Client: Which surface of the target does this binder cover?

Consultant: A largely nonpolar patch of helices and neighboring loops on the CheB-type methylesterase domain of protein-glutamate methylesterase/protein-glutamine glutaminase 1 from Oleidesulfovibrio alaskensis. All structures and interface outcomes here are computed, not measured.

Client: The target sequence is: GKPVRDVVAIGVSTGGPPAVQKVLSRLPQDFPVGIVIAQHMPAAFTGPFAKRLDGVCAIAVKEAEDGEMLMPGKAYIAPGGKHVRVRNTRGRLTLEVSAEPAEALYKPSANELMESAGLALGRRSLGVILTGMGSDGLEGIKVLKQKGGHALAQSDSTCVVYGMPKAIVDAGLADSVVDIDDMAQAIMNAVYK

The starting 91-residue minibinder is: MGREEFRIYSFRELEEVLERLQEEFREGGDAEDIFKRARELLHAVFYSGYFFGVDDSSEDRKRLKREVIKLNDELEKKVLEERRRRNRGRR

A model of the two together, with the target as the first chain:
Amino acid sequence: GKPVRDVVAIGVSTGGPPAVQKVLSRLPQDFPVGIVIAQHMPAAFTGPFAKRLDGVCAIAVKEAEDGEMLMPGKAYIAPGGKHVRVRNTRGRLTLEVSAEPAEALYKPSANELMESAGLALGRRSLGVILTGMGSDGLEGIKVLKQKGGHALAQSDSTCVVYGMPKAIVDAGLADSVVDIDDMAQAIMNAVYK
Amino acid sequence: MGREEFRIYSFRELEEVLERLQEEFREGGDAEDIFKRARELLHAVFYSGYFFGVDDSSEDRKRLKREVIKLNDELEKKVLEERRRRNRGRR
């Protein structure tokens, strides 16, 4: 069938790298949409993280570059110290990478990613919040949901820290709550349904 | 731990940083500054296992992880509360 989403946006923090690896490594090479990931992680780490994932996944994984197109079968890791945003210009999807706003508590911010995905794609956006402390991503998911997007949250029992997903669930914004081992399948289901 | 580096930190290095940050927090130090350094510590503790294969199974390491999480959670709450108060004062 044809996908009903055009982007998967993933926000994640403490305990994130193994969780992201579990999700991405189970996606097929022909996964039909691009994936953008805001992992709270310093600049020195995001390149090596993308490289590690690229080596173990069927999909391609790279660190995001400003202005590049969001392509199917690719995942883009936001560079540490910067934000990644999804932009839609007359149907052409691109990634904006910038250090603004400088005062953000987290860079990359899950809020900036989720908000931009919702604004760019409305009902065709899919937001996924995985393990992490704090509540970054909640305000962005509010915008994404207001624009008709779909939201998944990692389950309490599979999180290293049940903070960020808890914020989504407590706000009533999660369309599904999913164990990490089932998250890749849930993402595939949501992309086609 | 100024600028974050992509390298292995010894358990002693990590424990010493944690103890210093806990002391600064107890003594009422600048919460935003302490939080920035506590996040760097969190990254050093959690990403070393993933990237470098550091054994995370020891009880000492598990305790370190719990303490670093606890400190970061407390500092985040303090920082967000202080930012909220500063914003009210600007109106």

What happens with arginine in place of the binder's Glu4, leucine in place of Phe35, methionine in place of Arg39 and phenylalanine in place of His43?

Consultant: Predicted stability is about the same, so the start remains the working design. Phe43 adds contact with the target's Met41 and Phe45, but binder positions 39 and 47 lose hydrogen bonds, perhaps offsetting that.

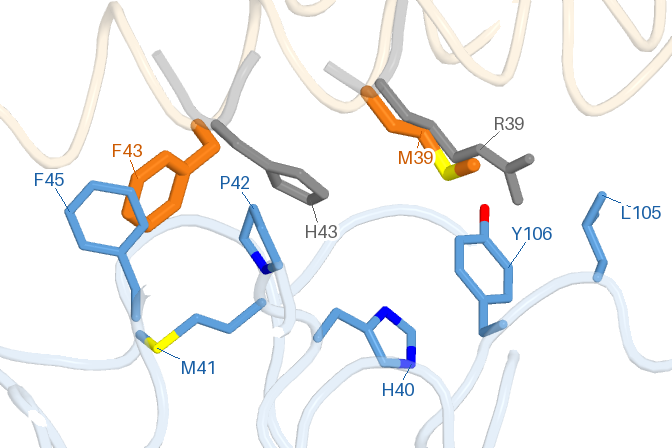
Phenylalanine in place of His43 and methionine in place of Arg39 (old gray, new orange), with target Pro42 and Tyr106 (blue). Only one of the repeated predictions is pictured each time, with dashes for its possible hydrogen bonds; a bond that most other predictions lack is treated as absent in the text.

Client: And glutamine in place of Arg39, phenylalanine in place of His43 and histidine in place of Tyr47?

Consultant: This step is predicted to stabilize the complex and becomes the working design. On the binder's second helix, Phe43 again covers the target's nonpolar Met41, Pro42 and Phe45, while Gln39 preserves the hydrogen bond to the target's Leu105 backbone. His47 trades tyrosine's hydrogen bonds for one to the target's Gly15 backbone. Its smaller ring may fit better beside Phe43.

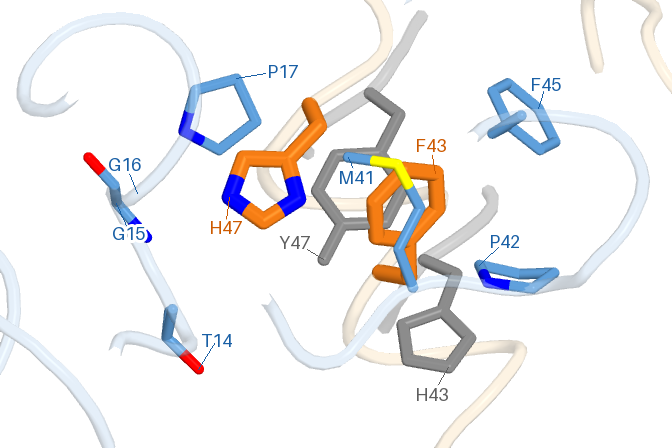
Histidine in place of Tyr47 and phenylalanine in place of His43, with target Gly15, Met41 and Phe45.

Client: What about tyrosine in place of Phe6, valine in place of Ala44 and tyrosine in place of Ile69?

Consultant: Together they are predicted to stabilize the complex, and all carry forward. Val44 reaches the target's Phe45, Tyr6 adds the target's Ala44, and Tyr69 rests against the target's Met133 and Val161, which isoleucine only grazes. Fuller nonpolar coverage probably helps.

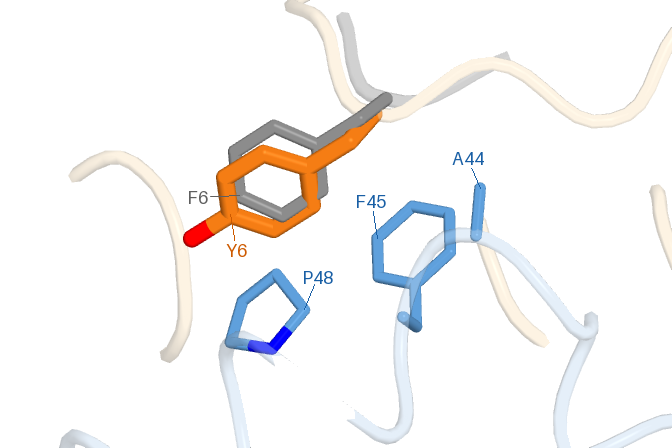
Tyrosine in place of Phe6, with target Ala44, Phe45 and Pro48.

Client: Isoleucine in place of both Tyr6 and Tyr50, with tryptophan in place of Val79?

Consultant: These are predicted to destabilize the complex greatly. Ile6 and Trp79 keep the same partners, but Ile50 loses the target's Phe49 and the hydrogen bond to its Gln21. A short, branched side chain apparently cannot span that site. The binder's Gln39 also loses its contacts.

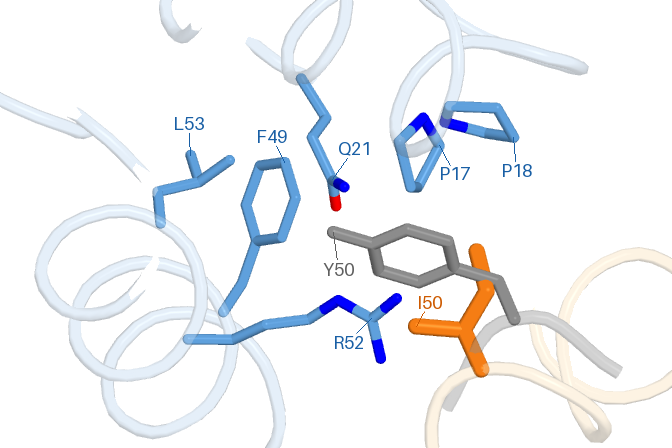
Isoleucine in place of Tyr50, with target Gln21 and Phe49.

Client: How about methionine in place of Glu4, alanine in place of Leu42, lysine in place of Tyr69 and leucine in place of Glu76?

Consultant: A slight stabilization is predicted, making this the working design. Lys69 still lies against the target's Met133 and Val161, presumably through its hydrocarbon stem, and the binder's Phe46 gains that methionine. However, Met4, Ala42 and Leu76 only skim the target, and a hydrogen bond to its Tyr106 disappears, so the contacts do not clearly explain the gain.

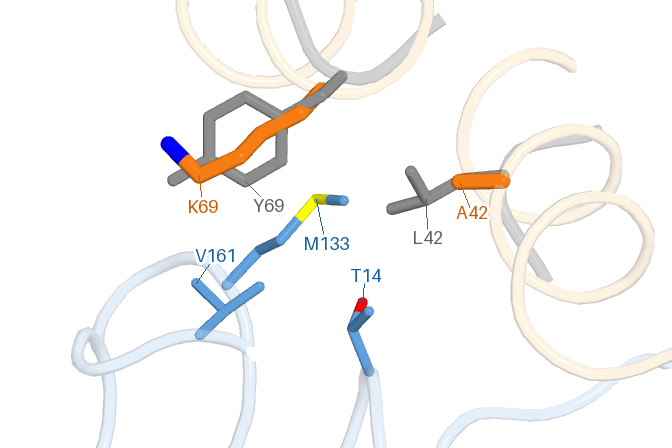
Lysine in place of Tyr69 and alanine in place of Leu42, with target Met133 and Val161.

Client: Arginine in place of Gln39, glutamine in place of Tyr50 and methionine in place of Phe51?

Consultant: That combination is predicted to destabilize the complex. Arg39 hydrogen-bonds to the target's Leu105 backbone, but Gln50 and Met51 both lose the target's Pro17 and Phe49. Flexible chains seem poor substitutes for broad rings here.

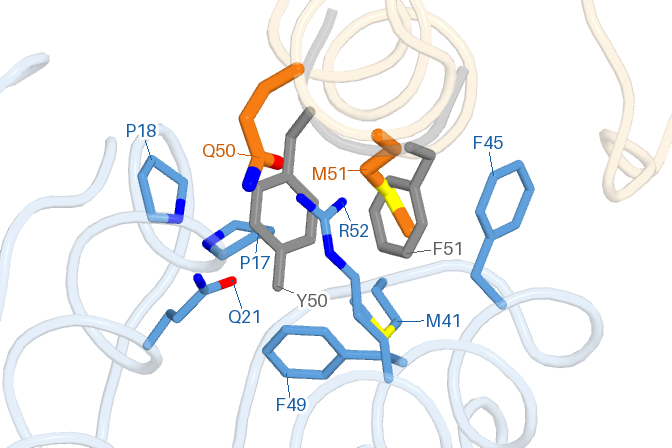
Glutamine in place of Tyr50 and methionine in place of Phe51, with target Pro17 and Phe49.

Client: What follows from valine in place of Glu40, isoleucine in place of Phe43 and lysine in place of Tyr50?

Consultant: A large predicted destabilization. Val40 keeps the target's Pro42, but Ile43 retains only the target's Phe45, and Lys50 loses the target's Pro17, Gln21 and Phe49. Removing both rings probably leaves this patch poorly covered.

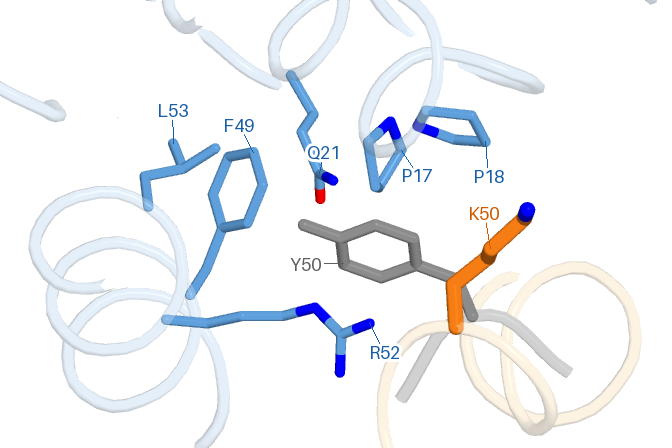
Lysine in place of Tyr50, with target Pro17, Gln21 and Phe49.

Client: And threonine in place of Lys36, tyrosine in place of Phe43 and valine in place of Leu76?

Consultant: This step is predicted to destabilize the complex. Tyr43 hydrogen-bonds to the target's His40 but leaves its Pro17 and Phe45, suggesting the hydroxyl draws the ring off its nonpolar seat. Binder positions 36 and 76 shed only marginal contacts.

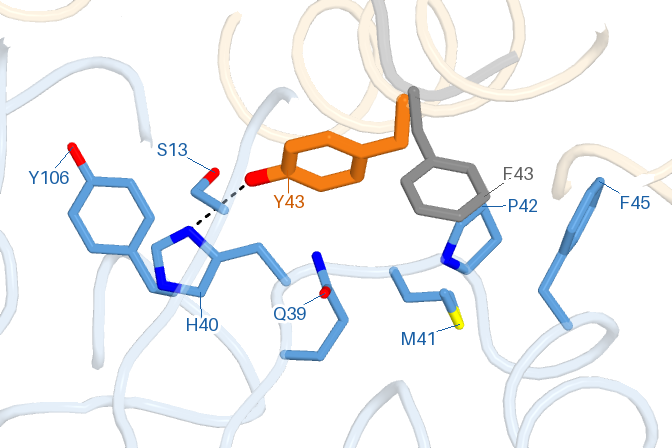
Tyrosine in place of Phe43, with target His40 and Phe45.

Client: Arginine in place of Phe46, asparagine in place of His47, tryptophan in place of Tyr50 and leucine in place of Phe51?

Consultant: The prediction is that they destabilize the complex. Trp50 keeps tyrosine's contacts, so the cost may lie with its neighbors: Arg46 loses the target's Met133, Asn47 the bond to its Gly15, and Leu51 its Pro17 and Phe49.

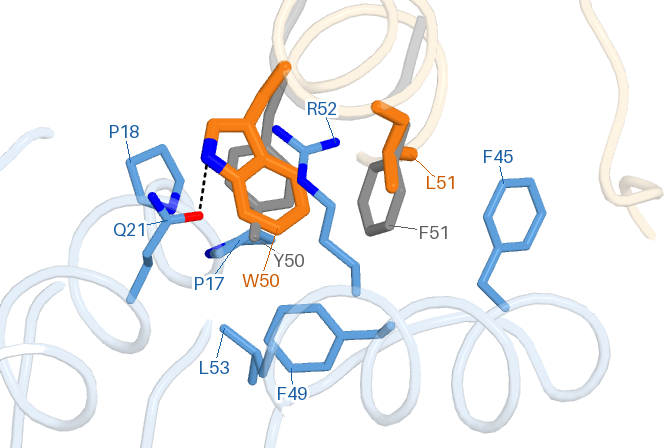
Tryptophan in place of Tyr50 and leucine in place of Phe51, with target Pro17, Gln21 and Phe49.

Client: What about leucine in place of Phe35, valine in place of Phe51, and tryptophan in place of both Phe43 and Val79?

Consultant: They are predicted to destabilize the complex severely. Trp43 gains a hydrogen bond to the target's His40 backbone but loses its Pro17, while Val51 reaches only the target's Phe45. One may be too bulky, the other too small. The binder's Arg83 also loses its contacts.

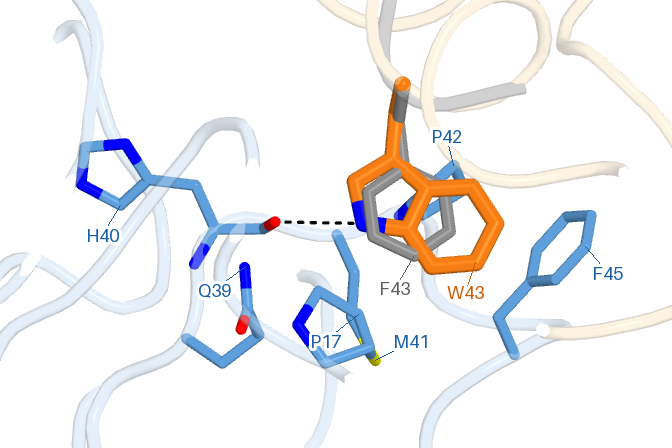
Tryptophan in place of Phe43, with target Pro17 and His40.

Client: Phenylalanine in place of Tyr6, leucine in place of Ile34 and histidine in place of Phe52?

Consultant: Predicted stability hardly moves, and the working design stands. Phe6 keeps the target's Ala44, Phe45 and Pro48, so the hydroxyl looks dispensable. Leu34 makes no lasting contact, and His52 sits more loosely on the target's Phe45.

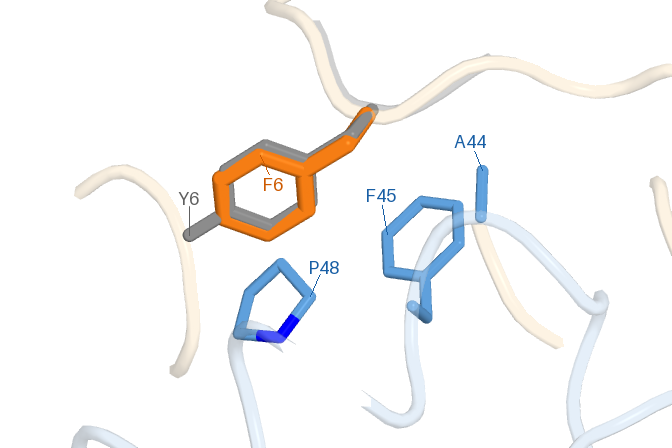
Phenylalanine in place of Tyr6, with target Ala44, Phe45 and Pro48.

Client: Glutamine in place of Glu15, arginine in place of Gln39 and lysine in place of Leu80?

Consultant: The step is predicted to be neutral. Arg39 and Lys80 form hydrogen bonds to the target's His40 and Ser135, respectively, which may merely replace bonds to water. Gln15 lies outside the interface.

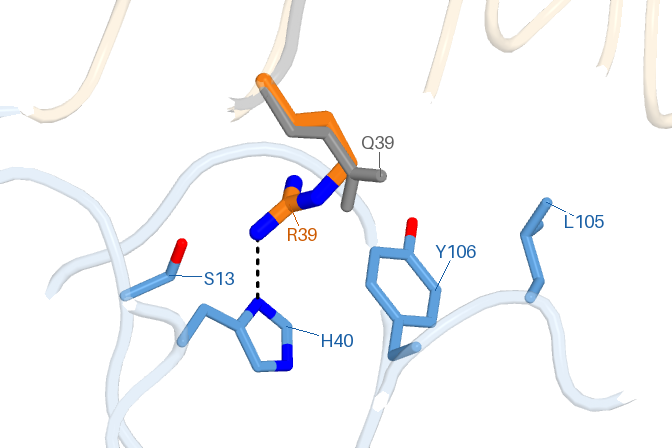
Arginine in place of Gln39, with target His40 and Tyr106.

Client: And leucine in place of Tyr6, tryptophan in place of Glu40 and phenylalanine in place of Asn72?

Consultant: No appreciable change is predicted. Leu6 still covers the target's Ala44 and Phe45. The added rings find no new partners: Trp40 only brushes the target's Pro42, and Phe72 meets its Met133 as asparagine does.

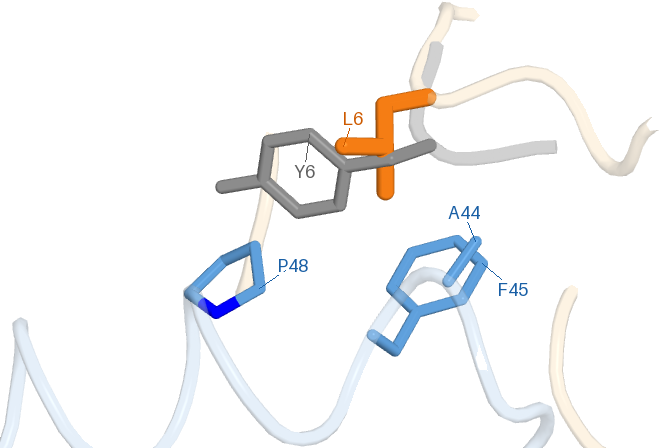
Leucine in place of Tyr6, with target Ala44, Phe45 and Pro48.

Client: Aspartate in place of both Met4 and Gly49, with tyrosine in place of Arg61?

Consultant: The complex is predicted to be about as stable. Asp4 hydrogen-bonds to the backbone of the target's Ala43 and Ala44, but ordering a binder loop may cost what those bonds supply. Neither other replacement engages the target.

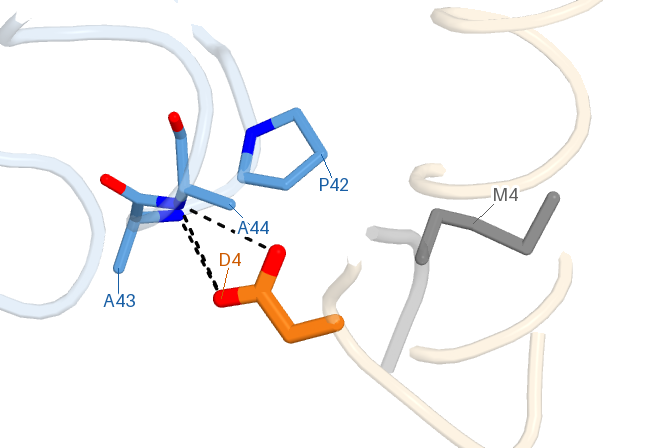
Aspartate in place of Met4, with target Ala43 and Ala44.

Client: Asparagine in place of Met4, with glutamate in place of both Arg12 and Arg37?

Consultant: Predicted stability is essentially unchanged. Asn4 bonds to the same target backbone as aspartate, again without evident benefit, and both glutamates stay off the interface.

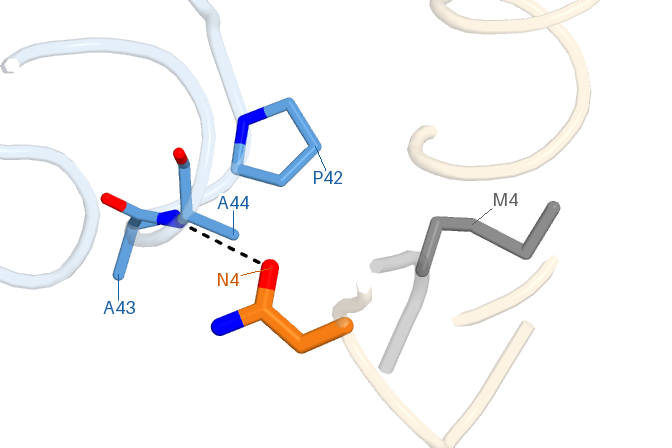
Asparagine in place of Met4, with target Ala43 and Ala44.

Client: Which design is best overall?

Consultant: The working design from the fifth step, predicted to form a far more stable complex than the start. It carries Met4, Tyr6, Gln39, Ala42, Phe43, Val44, His47, Lys69 and Leu76: MGRMEYRIYSFRELEEVLERLQEEFREGGDAEDIFKRAQELAFVVFHSGYFFGVDDSSEDRKRLKREVKKLNDELLKKVLEERRRRNRGRR

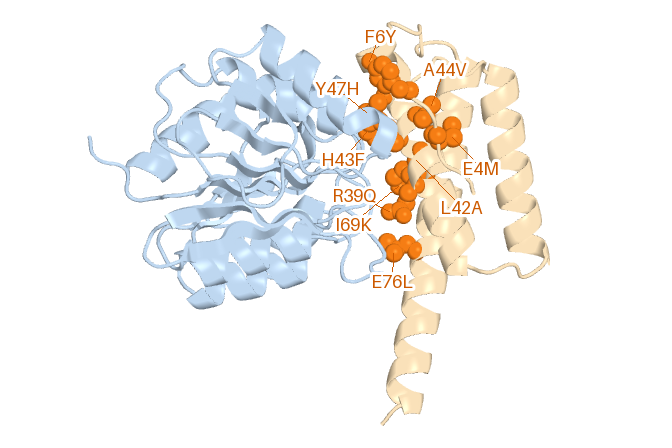
The whole complex, with the target pale blue, the binder pale orange and side chains differing from the start as orange spheres.

Client: So what does this target want from a binder?

Consultant: The predictions favor an aromatic face on the second helix. That means phenylalanines at 43 and 51 over the target's Pro17 and Phe45, and at 50 a large ring that can hydrogen-bond to the target's Gln21. Phe46 and His47 cover the target's loop around Thr14. Supporting contacts come from a sizable hydrophobic side chain at 6, valine at 44, and a long side chain at 69 reaching the target's Met133 and Val161.

Because the replacements come in groups, individual roles are inferred. Still, the predictions argue against removing the rings at 43, 50 or 51, or trading nonpolar contact at 43 for a hydrogen bond, and they show little reward for extra hydrogen bonds at the rim.